# Substitutions in a nanobody directed at an ANTAR domain-containing protein

The target is an ANTAR domain-containing protein from Amycolatopsis thailandensis.

Target sequence: MHRPDPSGLIEQAKGMIMLMCTCDAEQAFAALREVSRHTQVTLHDVADVIVASGTRTVLTTVDEDTARRIRREVRLRIFGAFEK

Starting nanobody (numbered sequentially, not by an antibody scheme): QVQLQESGGGLVQAGGSLRLSCAASGRTSSGYVVGWFRQAPGKEREFVAAIILGNGKIKYVDSVKGRFTISRDNSKNTVYLEMNSLKPEDTAVYYCGAAPLGIPRFTQPENVTYWGQGTQVTVSS

Every structure and effect described here comes from computational prediction, not measurement.

1. The predicted grip of the p.Lys57Ile, p.Arg105Gly mutant on the target loosens. In the starting binder, Lys57 of CDR2 lies against target Phe82. Arg105 of CDR3 rests on target Glu83 and Lys84 and hydrogen-bonds to the backbone of Gly80, Ala81 and Lys84. The mutant cannot be placed reliably, but glycine probably costs side-chain contact and makes the loop more flexible. The starting design remains the incumbent.

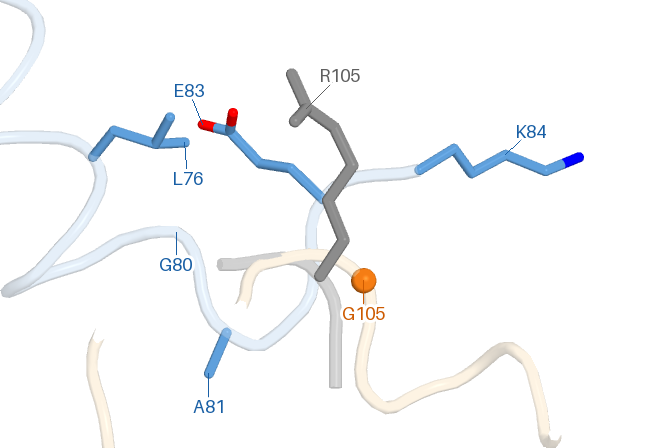
The p.Arg105Gly site, with the old side chain in gray, the new in orange, and target Leu76, Gly80, Ala81, Glu83 and Lys84 in blue. Dashes in these pictures mark polar contacts in a single prediction; the text follows the consensus of the predictions, so the two can differ.

2. As for p.Ser29Ala with p.Pro100Thr, the nanobody is predicted to bind about as well as before. Ser29 of CDR1 only grazes target Asp24 and Gln27, and alanine makes no consistent contact. In CDR3, proline and threonine at position 100 both just brush target Gln27. These positions appear peripheral, and neither substitution is kept.

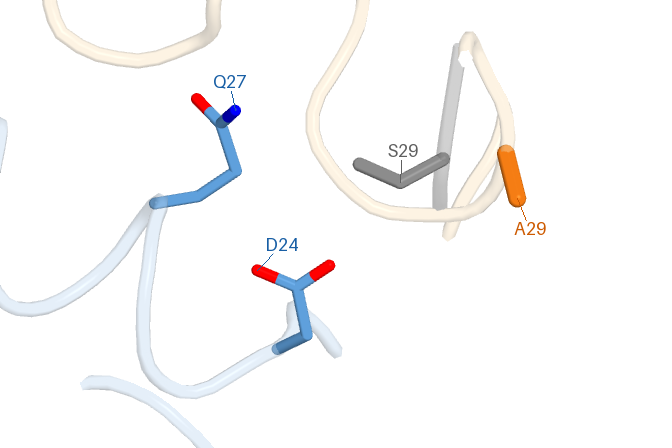
The p.Ser29Ala site with target Asp24 and Gln27.

3. When p.Leu101Val and p.Thr107Arg are modeled together in CDR3, the complex is stabilized. Valine gives up leucine's packing against target Cys21. However, where Thr107 scarcely reaches the target, Arg107 hydrogen-bonds to the backbone of Phe82 and lies along Lys84, despite their like charges. Binder Arg105 also gains contact with target Leu76. Arginine's reach plausibly outweighs a loss at position 101, and this mutant becomes the incumbent.

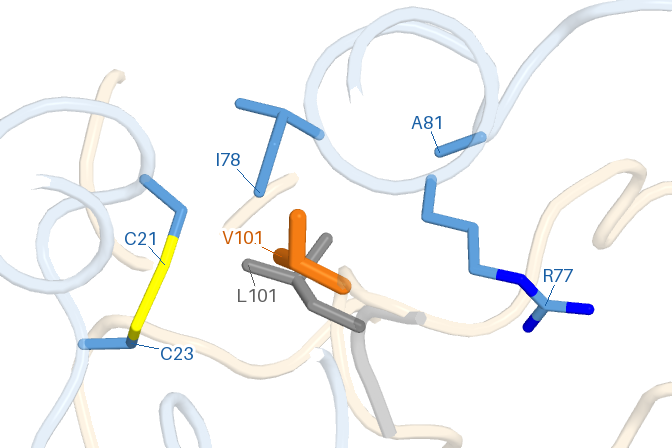
The p.Leu101Val site with target Cys21, Cys23, Arg77, Ile78 and Ala81.

4. Once p.Ser30Leu and p.Arg107Gln are in the sequence, affinity is expected to be lower. In the incumbent, Ser30 of CDR1 and Arg107 of CDR3 hydrogen-bond to the target backbone at Thr22 and Phe82, respectively. Leucine has no hydroxyl, and glutamine is shorter than arginine, so both bonds may suffer, although no dependable structure shows this. The incumbent stands.

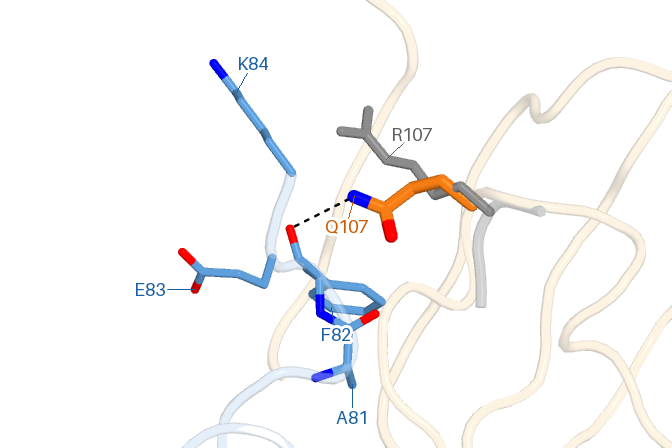
The p.Arg107Gln site with target Ala81, Phe82, Glu83 and Lys84.

5. Following p.Lys59His and p.Arg105Pro, the complex shows severely impaired binding in the prediction. Binder Lys59, in CDR2, normally leans on target Phe82, while Arg105 pairs its backbone with target Gly80 and Ala81. Proline lacks an amide hydrogen and restricts the chain, which could disrupt that pairing, and histidine may not reproduce lysine's flexible packing. The new contacts are uncertain, and the pair is dropped.

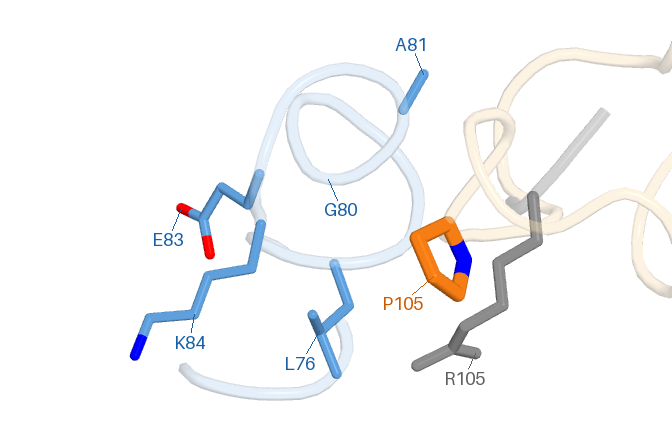
The p.Arg105Pro site with target Leu76, Gly80, Ala81, Glu83 and Lys84.

6. What p.Ile58Tyr and p.Ile103Leu do to predicted binding is weaken it. Ile58 of CDR2 makes only glancing contact with target Phe82, as does Ile103 of CDR3 with target Arg77 and Ala81. The mutant has no trustworthy placement, and such light contacts do not explain the loss. Both isoleucines stay in the incumbent.

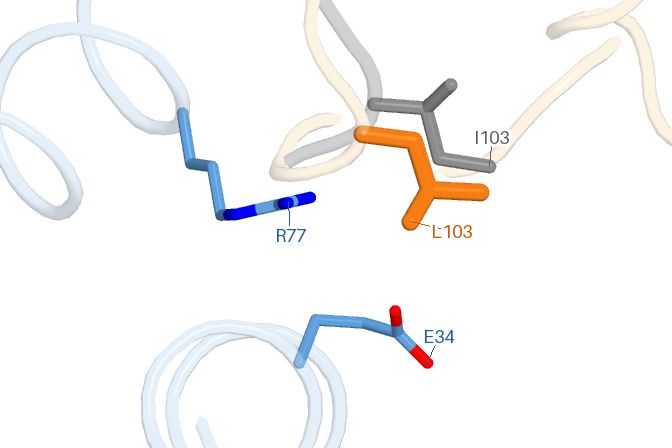
The p.Ile103Leu site with target Glu34 and Arg77.

7. The modeled grip of the p.Ser29Lys, p.Pro104Arg mutant loosens. Binder Ser29 sits at the edge of the interface, whereas Pro104 of CDR3 nestles against target Leu76 and Arg77. Arginine would replace a compact, rigid ring with a flexible positive chain near target Arg77. That is a plausible cause, but the mutant's pose is unresolved and Lys29 may contribute. Neither change is retained.

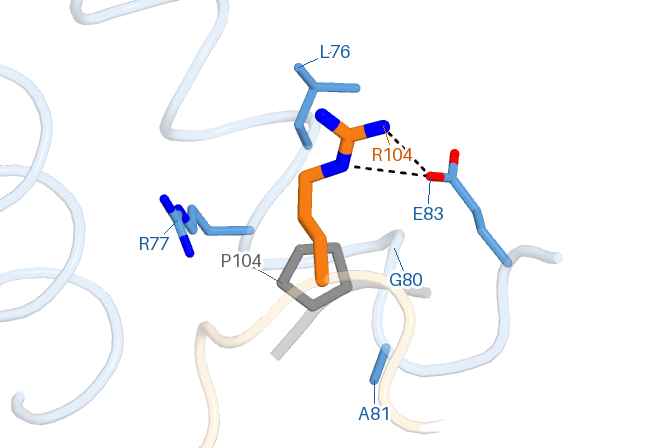
The p.Pro104Arg site with target Leu76, Arg77, Gly80, Ala81 and Glu83.

8. As for p.Val101Glu with p.Phe106Ile, both in CDR3, the nanobody ends up binding far worse in the model. Val101 lightly touches target Cys21, Arg77 and Ile78, and Phe106 shares a backbone hydrogen bond with target Ala81. No reliable arrangement emerges for the mutant. Glutamate may be costly to bury on this partly nonpolar surface, and β-branched isoleucine may disturb the backbone pairing. The incumbent is unchanged.

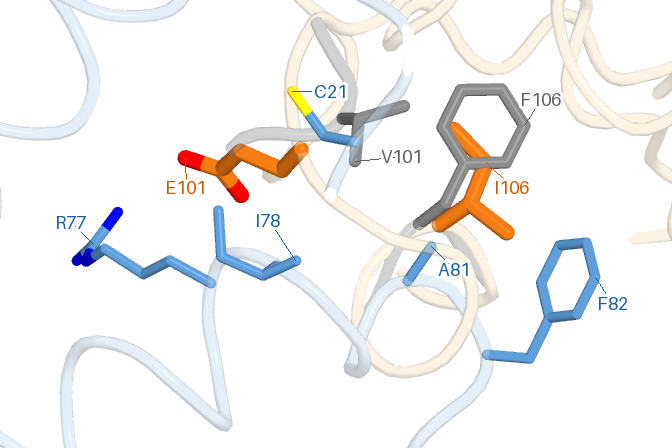
The p.Val101Glu, p.Phe106Ile mutant laid onto the earlier design's pose, with target Cys21, Arg77, Ile78, Ala81 and Phe82.

9. When p.Gly31Leu in CDR1 and the reversion p.Val101Leu are modeled, the complex is greatly stabilized. Where valine makes marginal contact, Leu101 fits against target Cys21, Gln27, Ala31 and Ile78. Leu31 keeps glycine's backbone hydrogen bond to target Gln27, and binder Tyr32 gains packing against target Cys21. Binder positions 30 and 31 lose their hydrogen bonds to target Thr22, so the added nonpolar contact appears to more than repay them. Both substitutions enter the incumbent.

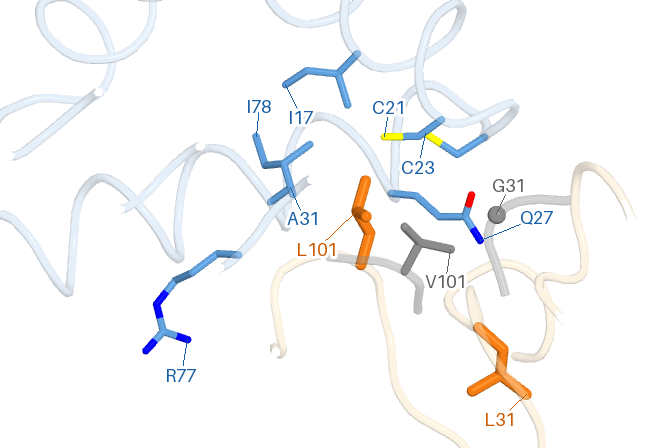
The p.Val101Leu and p.Gly31Leu sites with target Ile17, Cys21, Cys23, Gln27, Ala31, Arg77 and Ile78.

10. Once p.Lys57Arg and p.Ile103Ser are in the sequence, computed affinity is higher. Arg57 lies against target Phe82 as lysine does, and its flat guanidinium group may suit the aromatic ring better. Ser103 retains isoleucine's faint contact with target Arg77 but not with Ala81, while binder Leu101 now also reaches target Cys23. Either substitution could be responsible, and both are carried forward.

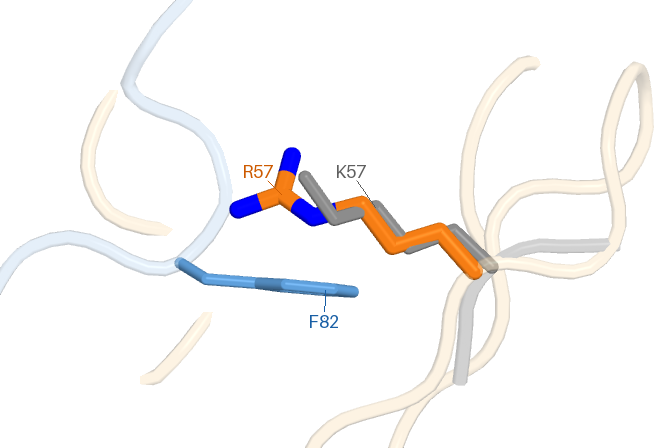
The p.Lys57Arg site with target Phe82.

11. Following p.Ile52Pro and p.Gly54Lys in CDR2, the complex shows greatly impaired predicted binding. In the incumbent, Ile52 presses against target Phe82 and Gly54 skims target Thr22. Proline could distort the strand that supports this packing, and lysine could resist a turn that glycine permits. With no credible pose for the mutant, both ideas remain inferences. The incumbent holds.

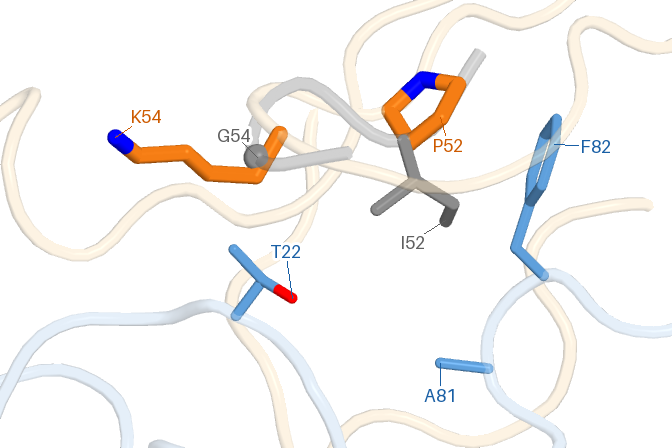
The p.Ile52Pro and p.Gly54Lys sites with target Thr22, Ala81 and Phe82.

12. What p.Val33Ile and p.Arg107Asn do to modeled binding is weaken it sharply. In CDR1, position 33 merely trades a light touch on target Phe82 for one on Ala81. Asn107 loses arginine's hydrogen bond to target Phe82 and its packing against Phe82 and Lys84, and only grazes Ala81 and Glu83. Lost reach seems the likelier cause, consistent with the threonine and glutamine variants. The pair is discarded.

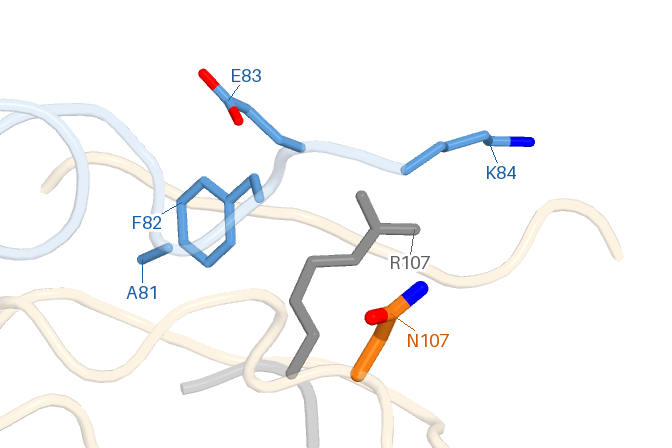
The p.Arg107Asn site with target Ala81, Phe82, Glu83 and Lys84.

13. The predicted grip of the p.Val34Met mutant tightens. Neither residue at this CDR1 position makes a persistent contact with the target. Elsewhere, binder Arg27 loses a salt bridge to target Glu26, Leu101 loses packing against target Gln27, and Arg107 loses its hydrogen bond to target Phe82. The contacts do not explain the gain, though methionine might alter the packing beneath the loops. Met34 joins the incumbent.

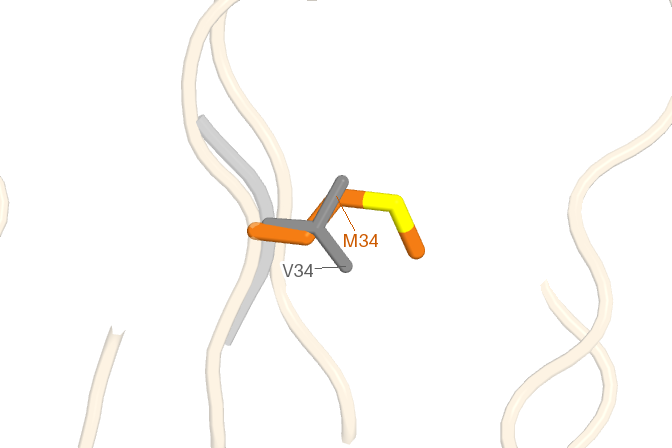
The p.Val34Met site, with no target residue close enough to be drawn.

14. As for p.Ile51Val with p.Leu101Val, the nanobody is expected to bind far worse. Position 51 of CDR2 hardly meets target Phe82 with either side chain. Leu101 spans target Cys21, Cys23, Ala31 and Ile78, whereas Val101 rests on Cys21 and Gln27. Valine appears too short to bridge these target segments, although an internal effect of Val51 cannot be excluded. The incumbent is retained.

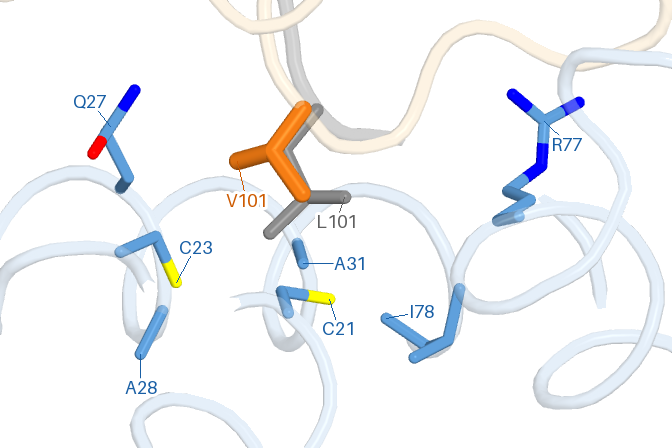
The p.Leu101Val site with target Cys21, Cys23, Gln27, Ala31 and Ile78.

15. When p.Gly54His and p.Gly102Tyr are modeled, the complex is strongly destabilized. In CDR2, His54 lies against target Cys21, replacing glycine's slight contact with Thr22. In CDR3, Tyr102 gains packing against target Ala30, Ala31 and Glu34 but loses glycine's backbone-to-backbone bond with Arg77, although another hydrogen bond to that residue survives. Binder Tyr32 exchanges packing against target Cys21 for a bond to the backbone of Ile78. Binder Leu31 loses its bond to target Gln27, and binder Asn55 its packing against target Thr22. The added bulk seems to displace the loops, and neither substitution is kept.

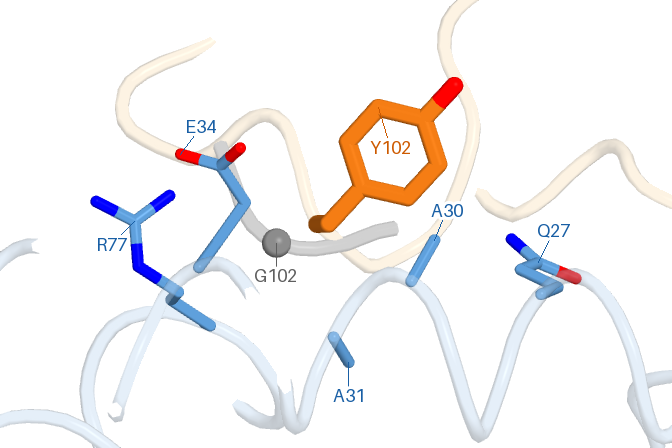
The p.Gly102Tyr site with target Gln27, Ala30, Ala31, Glu34 and Arg77.

16. Once p.Leu101Val and p.Arg105Lys are in CDR3, predicted affinity is much lower. The incumbent's Leu101 bridges target Cys21, Cys23, Ala31 and Ile78, while Arg105 pairs with the backbone of target Gly80 and lies along Glu83 and Lys84. The mutant's contacts cannot be assigned with confidence. Lysine preserves charge without arginine's shape, but valine alone might account for the loss. The incumbent stays.

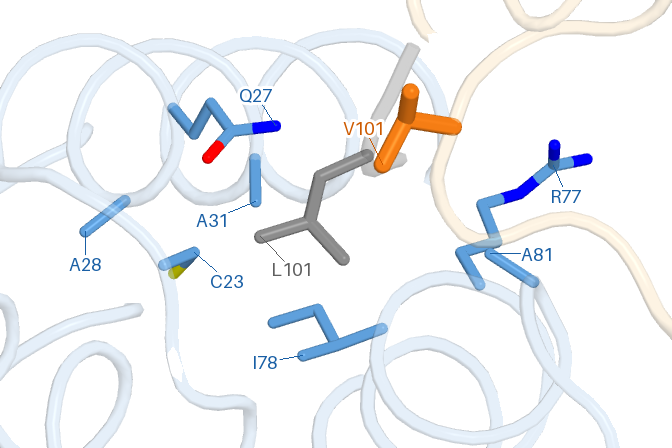
The p.Leu101Val site with target Cys23, Gln27, Ala31, Arg77 and Ile78.

The best design overall is mutant 13, which carries p.Gly31Leu, p.Val34Met, p.Lys57Arg, p.Ile103Ser and p.Thr107Arg. It is predicted to bind far better than the starting nanobody, and its interface is modeled with confidence.

Final sequence: QVQLQESGGGLVQAGGSLRLSCAASGRTSSLYVMGWFRQAPGKEREFVAAIILGNGRIKYVDSVKGRFTISRDNSKNTVYLEMNSLKPEDTAVYYCGAAPLGSPRFRQPENVTYWGQGTQVTVSS

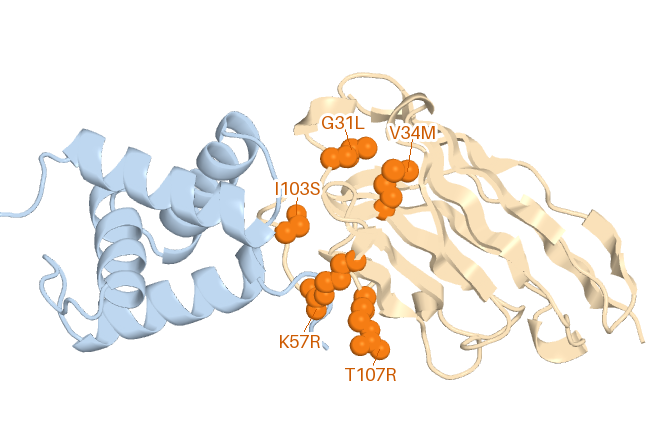
The whole final complex, with the target in pale blue, the binder in pale orange, and side chains that differ from the start as orange spheres.

The predictions favor a binder whose CDR3 combines nonpolar packing with backbone recognition. At position 101 they prefer leucine, long enough to span target Cys21, Cys23, Ala31 and Ile78. Binder Gly102, Arg105 and Phe106 pair with the backbone of target Arg77, Gly80 and Ala81, respectively, while the compact Pro104 fits against target Leu76 and Arg77. Long arginine side chains at 105 and 107 cover the target's Phe82 to Lys84, and the nearby like charge appears tolerable.

In CDR2, the favored design surrounds target Phe82 with nonpolar Ala50 and Ile52 and the long, basic Arg57 and Lys59. Binder Leu31, Tyr32 and Asn55 engage target Gln27, Cys21 and Thr22, respectively. Met34, the only substitution tested alone, improves predicted binding without steady target contact.

The predictions disfavor mutants with shorter side chains at 105 or 107, charge at 101 or 104, proline at 52 or 105, or bulk in place of Gly54 and Gly102, and they generally disfavor valine at 101. Because these warnings come from paired substitutions, they are firmest at 101, 105 and 107, where several mutants point the same way.